Designing a minibinder for cold shock-like protein CspA

The surface that this binder covers on cold shock-like protein CspA is a sheet of strands with exposed aromatic rings, bordered by lysines and polar loops. The binder is helical and has 83 residues.

Target sequence: MTTGVVKWFNLQKGYGFIQRSDKPNNDVFVHISALQEAGIHILNEGDKVSFDLSESKGKISATNLKLLNN

Starting binder: MTGKEALDLVDKYYEEGDLEKQAEVMREYLSNYPDDPDALDFLRMVEYANRKVKEDPTEETKRNYMQMMGQVAEVAIKFLESR

Folding the sequences together gives this model.
Amino acid sequence: MTTGVVKWFNLQKGYGFIQRSDKPNNDVFVHISALQEAGIHILNEGDKVSFDLSESKGKISATNLKLLNN
Amino acid sequence: MTGKEALDLVDKYYEEGDLEKQAEVMREYLSNYPDDPDALDFLRMVEYANRKVKEDPTEETKRNYMQMMGQVAEVAIKFLESR
């Protein structure tokens, strides 16, 4: 489990990036499918999230996404 | 250059550890969409990844942004070819 802050998310293109709290120089890709699986409609810049890192086909993305703010 | 050719080359240069070549592939693919604001946004992300590695040229950062390049390529190709 890793935490981070959303840099941006684009609903039309279906992806965005999260800045990792533990590695601020390494952004993490997040696809809209991760939001859909978590029941999250949108991510906004500055939202705090927790997530797991998942590798699929040599690509790392955020999974098990949860909003940490009330 | 087709989307499939671009994806294959991006994967090839991932295996070779060559982010600059990955970026060159995506620049060529995105040049098929001149003056397209969506393609320009994808190009901005390609250049962002390249810049981040130049700023912090560790193997961890290089691996991170080479993987990011593959994901940006998949999204860009699917988006631009399906609209």
């Amino acid at each position: 489990m890793t935490t981070g802050v959303v840099k941006w998310f684009n609903l039309q293109k279906g992806y965005g990036f999260i800045q990792r709290s533990d590695k601020p120089n390494n952004d993490v890709f997040v696809h809209i499918s991760a939001l859909q699986e978590a029941g999250i409609h949108i991510l906004n810049e500055g939202d705090k999230v927790s997530f797991d890192l998942s590798e699929s086909k040599g690509k790392i993305s955020a999974t098990n996404l949860k909003l940490l703010n009330n | 250059m087709t989307g499939k050719e671009a994806l294959d080359l991006v994967d090839k240069y991932y295996e070779e550890g060559d982010l600059e070549k990955q970026a060159e592939v995506m620049r060529e693919y995105l040049s098929n969409y001149p003056d397209d604001p969506d393609a320009l946004d994808f190009l901005r992300m390609v250049e962002y990844a390249n810049r981040k590695v130049k700023e912090d040229p560790t193997e961890e950062t290089k691996r991170n942004y080479m993987q990011m390049m593959g994901q940006v390529a998949e999204v860009a190709i699917k988006f631009l070819e399906s609209r």

All structures and binding effects here come from computation, not measurement. Each candidate adds one mutation to the best design so far and is compared with it.

We begin in helix 3, where binder A49 has no steady contact with the target. Is A49M favourable or unfavourable for binding?

Prediction: Favourable. Methionine reaches target F17, and binder Y48 and Y65 gain contacts with target F17 and D27, respectively. The longer side chain probably fills a gap beside the ring. We carry A49M forward.

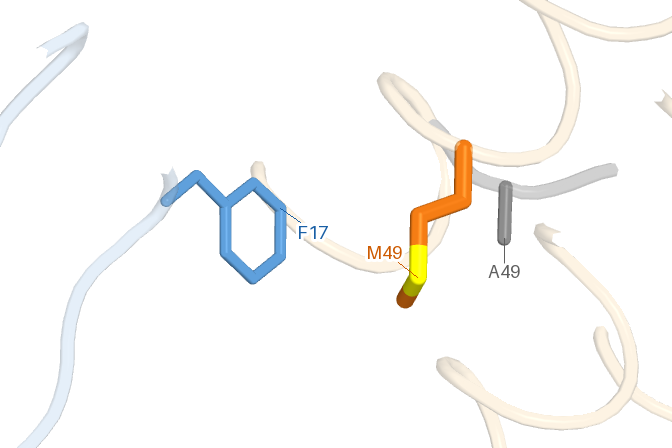
A49M beside target F17, with the old side chain gray, the new one orange and the target's residue blue. Throughout, dashed lines are the polar contacts of just the one model drawn; only those that persist from model to model count as bonds in the text.

Binder M49 now rests against target F17. Does M49G leave binding intact?

Prediction: No, it impairs binding. Glycine has no side chain to offer, and binder Y48 and V72 also lose touch with target F17, which suggests that covering this ring matters. Methionine stays.

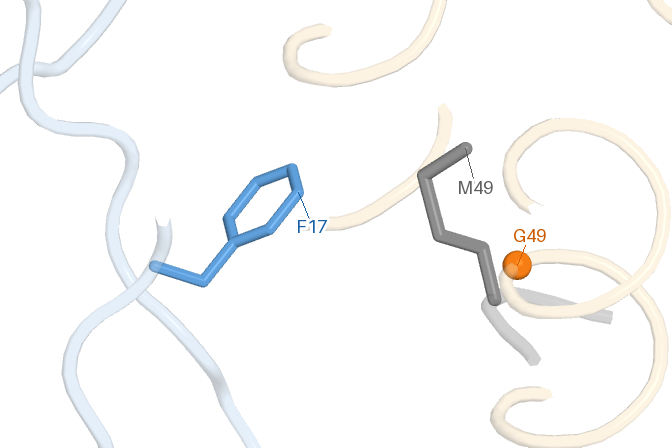
M49G beside target F17.

Binder D41 forms a salt bridge with target K13. How would you rate D41E?

Prediction: Neutral, most likely. Glutamate keeps the bridge, lies against target W8 and K13, and hydrogen-bonds to target W8 and N10. The extra contacts bring no evident benefit, so aspartate remains.

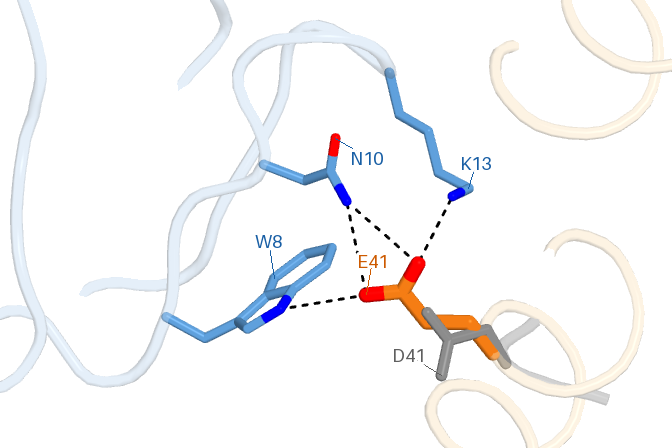
D41E with target W8, N10 and K13.

Binder Y48 leans on target F17 and hydrogen-bonds to target D27. Is Y48E favourable or unfavourable?

Prediction: Unfavourable. Glutamate loses both interactions and only grazes target K7. The missing ring is a likely cause, perhaps along with a negative charge placed near the target's D27. We keep tyrosine.

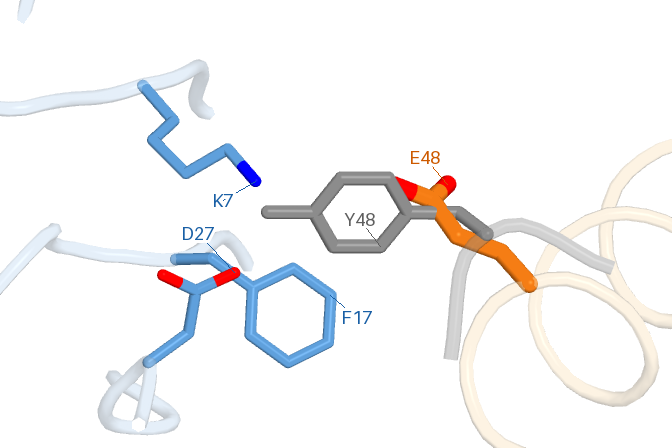
Y48E with target K7, F17 and D27.

In helix 4, binder Y65 lies against target N26 and D27, hydrogen-bonding to the target backbone at N25 and D27 and to the D27 side chain. Does Y65M leave binding intact?

Prediction: No, binding suffers. Methionine still touches target D27, but those hydrogen bonds vanish. This polar patch seems to need more than a greasy contact, and the candidate is dropped.

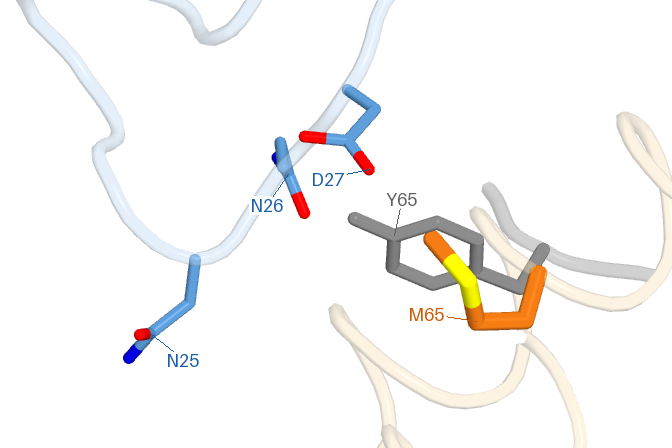
Y65M with target N25, N26 and D27.

Back in helix 3, binder M45 sits against target W8 and F17. How would you rate M45F?

Prediction: Harmful, most likely. Phenylalanine touches the same rings, but binder Y48 trades its contact with target F17 for one with target K7. The rigid ring may be crowding its neighbour, and we do not adopt it.

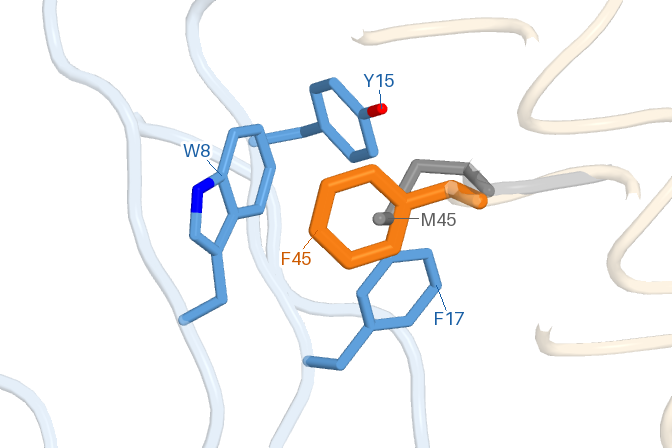
M45F with target W8, Y15 and F17.

Binder T61, in helix 4, hydrogen-bonds to target N26. Is T61S favourable or unfavourable?

Prediction: Neither; it looks neutral. Serine only brushes target N26, so this hydrogen bond appears to contribute little, perhaps because water can replace it. Threonine is retained.

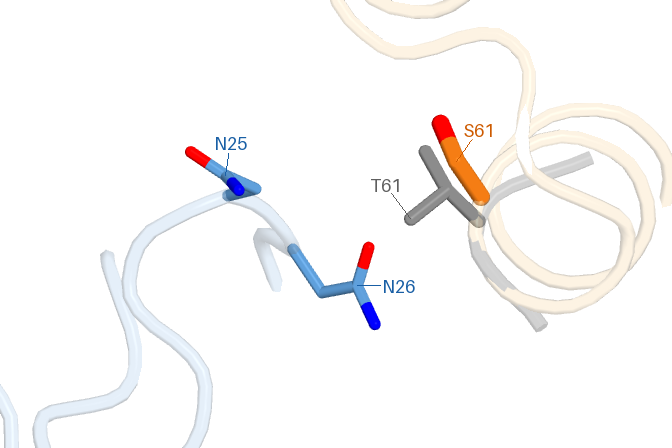
T61S with target N25 and N26.

Over in helix 1, binder Y14 just reaches target G58. Does Y14L leave binding intact?

Prediction: Yes, essentially untouched. Leucine makes no lasting contact with the target, but there is probably little to lose at so marginal a position. The best design so far is unchanged.

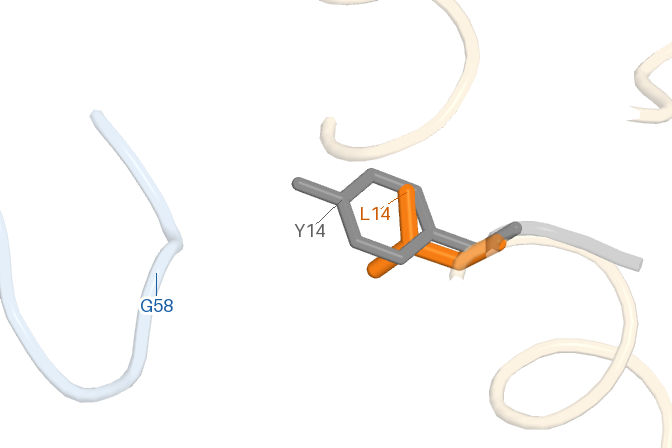
Y14L with target G58.

Binder V75, in helix 4, meets the rings of target Y15 and F29. How would you rate V75L?

Prediction: Neutral, most likely. Leucine stays on target Y15 and exchanges target F29 for K13, plausibly an even trade. We stay with valine.

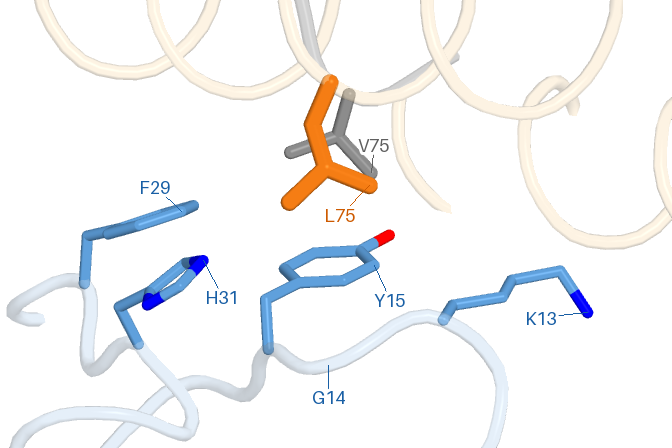
V75L with target K13, G14, Y15, F29 and H31.

On the same helix, binder M68 nestles among target F17, D27 and F29. Is M68Y favourable or unfavourable?

Prediction: Unfavourable. Tyrosine keeps those partners, adds target V28 and hydrogen-bonds to the target backbone at D27. However, binder Y48 leaves target F17, binder Y65 loses its bond to the target's D27 side chain, and binder Q71 comes off target K59. The bulky ring apparently disturbs more than it adds, so methionine remains.

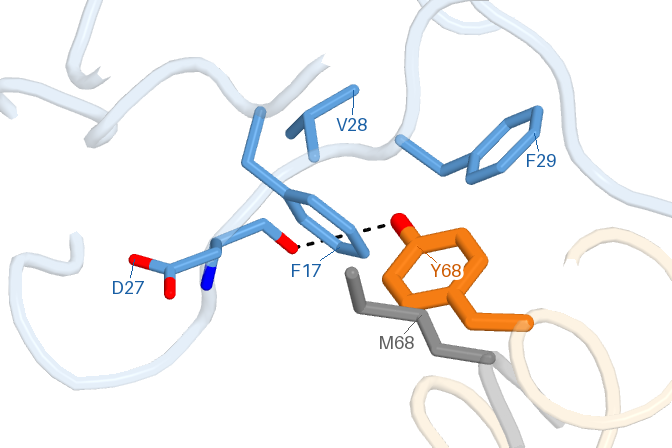
M68Y with target F17, D27, V28 and F29.

Further along helix 4, binder E74 forms a salt bridge with target K59. Does E74M leave binding intact?

Prediction: Yes, it is about the same. The bridge disappears and methionine scarcely meets the lysine. Salt bridges exposed to water often contribute little, which may apply here. We keep glutamate.

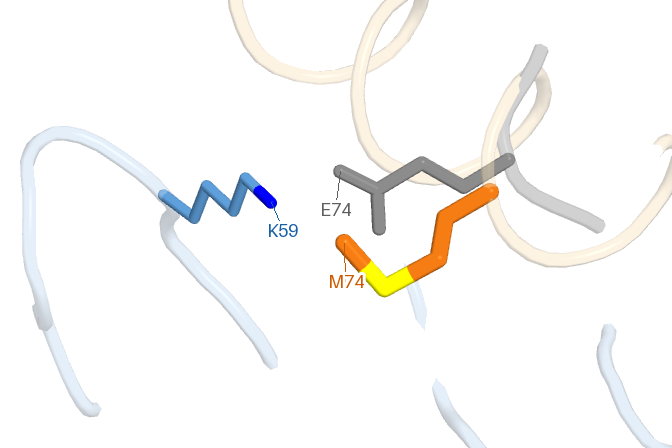
E74M beside target K59.

Return to binder D41 and its salt bridge with target K13. How would you rate D41Q?

Prediction: Neutral, most likely. Glutamine lies against the lysine and hydrogen-bonds to it. Since aspartate, glutamate and glutamine fare alike, the charge seems dispensable. Aspartate stays.

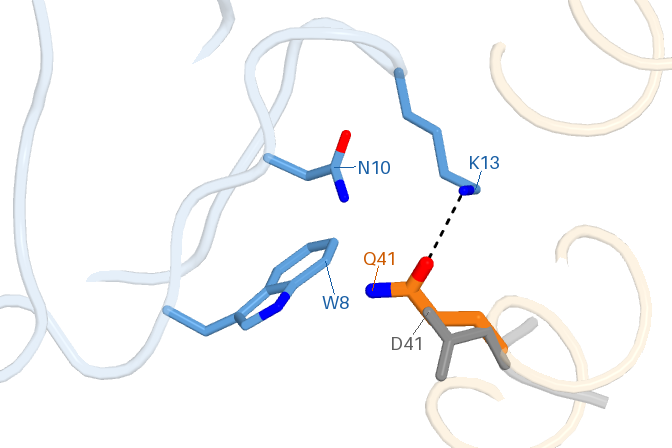
D41Q with target W8, N10 and K13.

Consider binder M49 again, in contact with target F17. Is M49F favourable or unfavourable?

Prediction: Neither; it looks neutral. Phenylalanine touches the same ring. Together with the alanine and glycine results, this suggests that hydrophobic reach matters more here than exact shape. We continue with methionine.

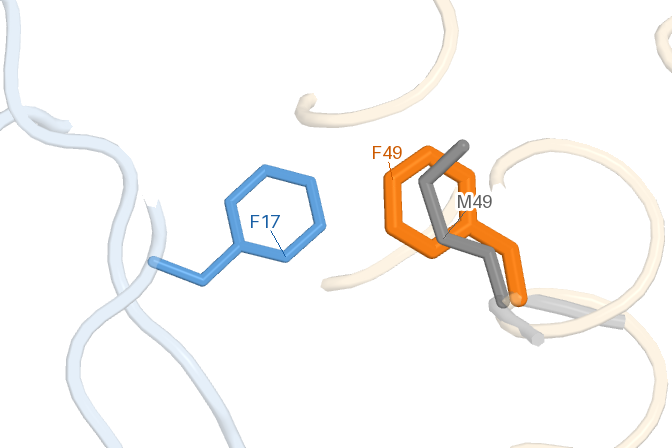
M49F beside target F17.

Binder Q71, in helix 4, lies against target F29 and K59, and hydrogen-bonds to target S61 and the target backbone at I60. Does Q71L leave binding intact?

Prediction: Yes, and it improves it. Leucine gives up the hydrogen bonds but stays on target F29 and K59, while binder V72 gains target F29 and binder Q67 gains target I60. A nonpolar side chain probably suits the ring better, and costs less to strip of water than an amide. Q71L joins A49M.

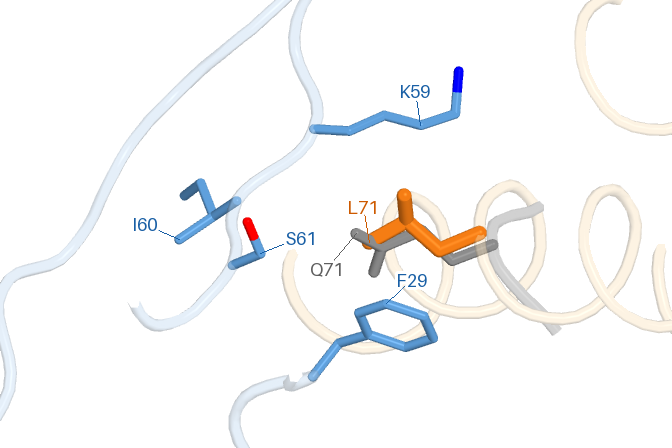
Q71L with target F29, K59, I60 and S61.

Earlier in that helix, binder N64 touches target N26 and hydrogen-bonds to the target backbone at D27. How would you rate N64I?

Prediction: Harmful, most likely, and by a large margin. Isoleucine still touches target N26 but cannot make the backbone bond. Binder T61 also loses its bond to target N26, and binder E60 its packing against target K23. Covering a backbone polar group without giving it a partner may explain the cost. Asparagine stays.

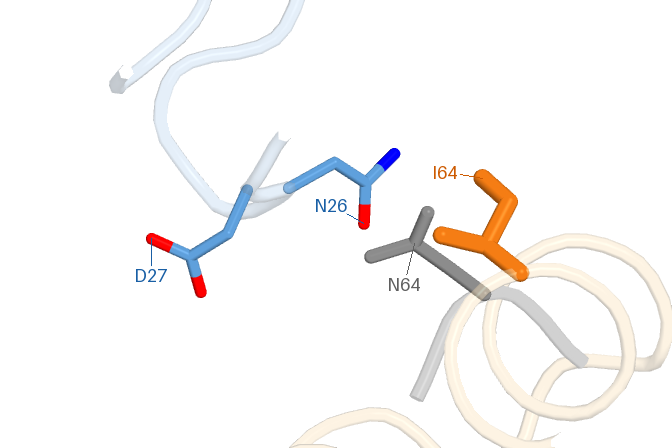
N64I with target N26 and D27.

In the best design so far, binder M45 rests on target W8. Is M45T favourable or unfavourable?

Prediction: Favourable. Threonine leaves target W8, hydrogen-bonds to target Y15 and touches target F17. Nearby, binder Y48 packs against target K7 instead of hydrogen-bonding to it, and binder K52 no longer sits close to that like charge. A compact fit, the new bond and reduced repulsion could each help. We carry M45T forward.

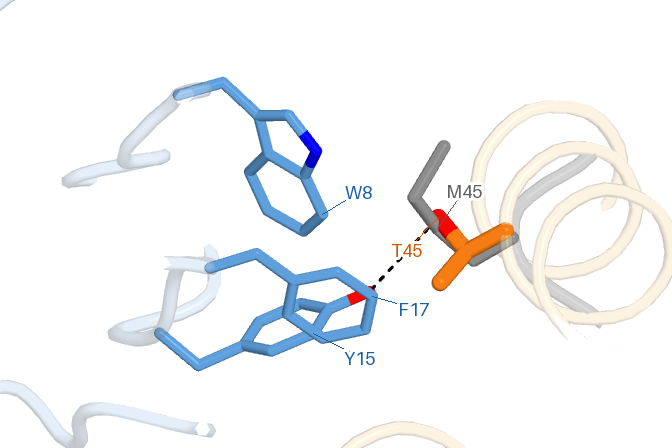
M45T with target W8, Y15 and F17.

The best design overall is M45T/A49M/Q71L. It is predicted to bind far better than the starting binder, and its interface is modelled with confidence.

Final binder: MTGKEALDLVDKYYEEGDLEKQAEVMREYLSNYPDDPDALDFLRTVEYMNRKVKEDPTEETKRNYMQMMGLVAEVAIKFLESR

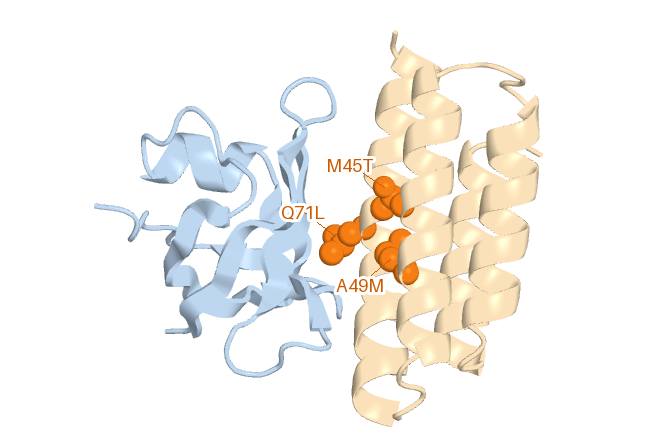
The final complex, with the target pale blue, the binder pale orange and the side chains of M45T/A49M/Q71L as orange spheres.

So what does this target want from a binder? The predictions favour hydrophobic cover for target F17 and F29, supplied by helices 3 and 4. On the binder, that means tyrosine at 48, methionine or phenylalanine at 49, methionine at 68 and leucine at 71, with a compact threonine at 45 bonding to target Y15. They also favour hydrogen bonds to the target's stretch from N25 to D27, made by binder Y65 and especially N64. Binder positions 14, 41, 61, 74 and 75 tolerate the substitutions tried without a predicted gain.

The changes to avoid in the binder, by these predictions, are a tiny residue at 49, a bulky ring at 45 or 68, an acid at 48, and a nonpolar side chain that removes the hydrogen bonds at 64 or 65.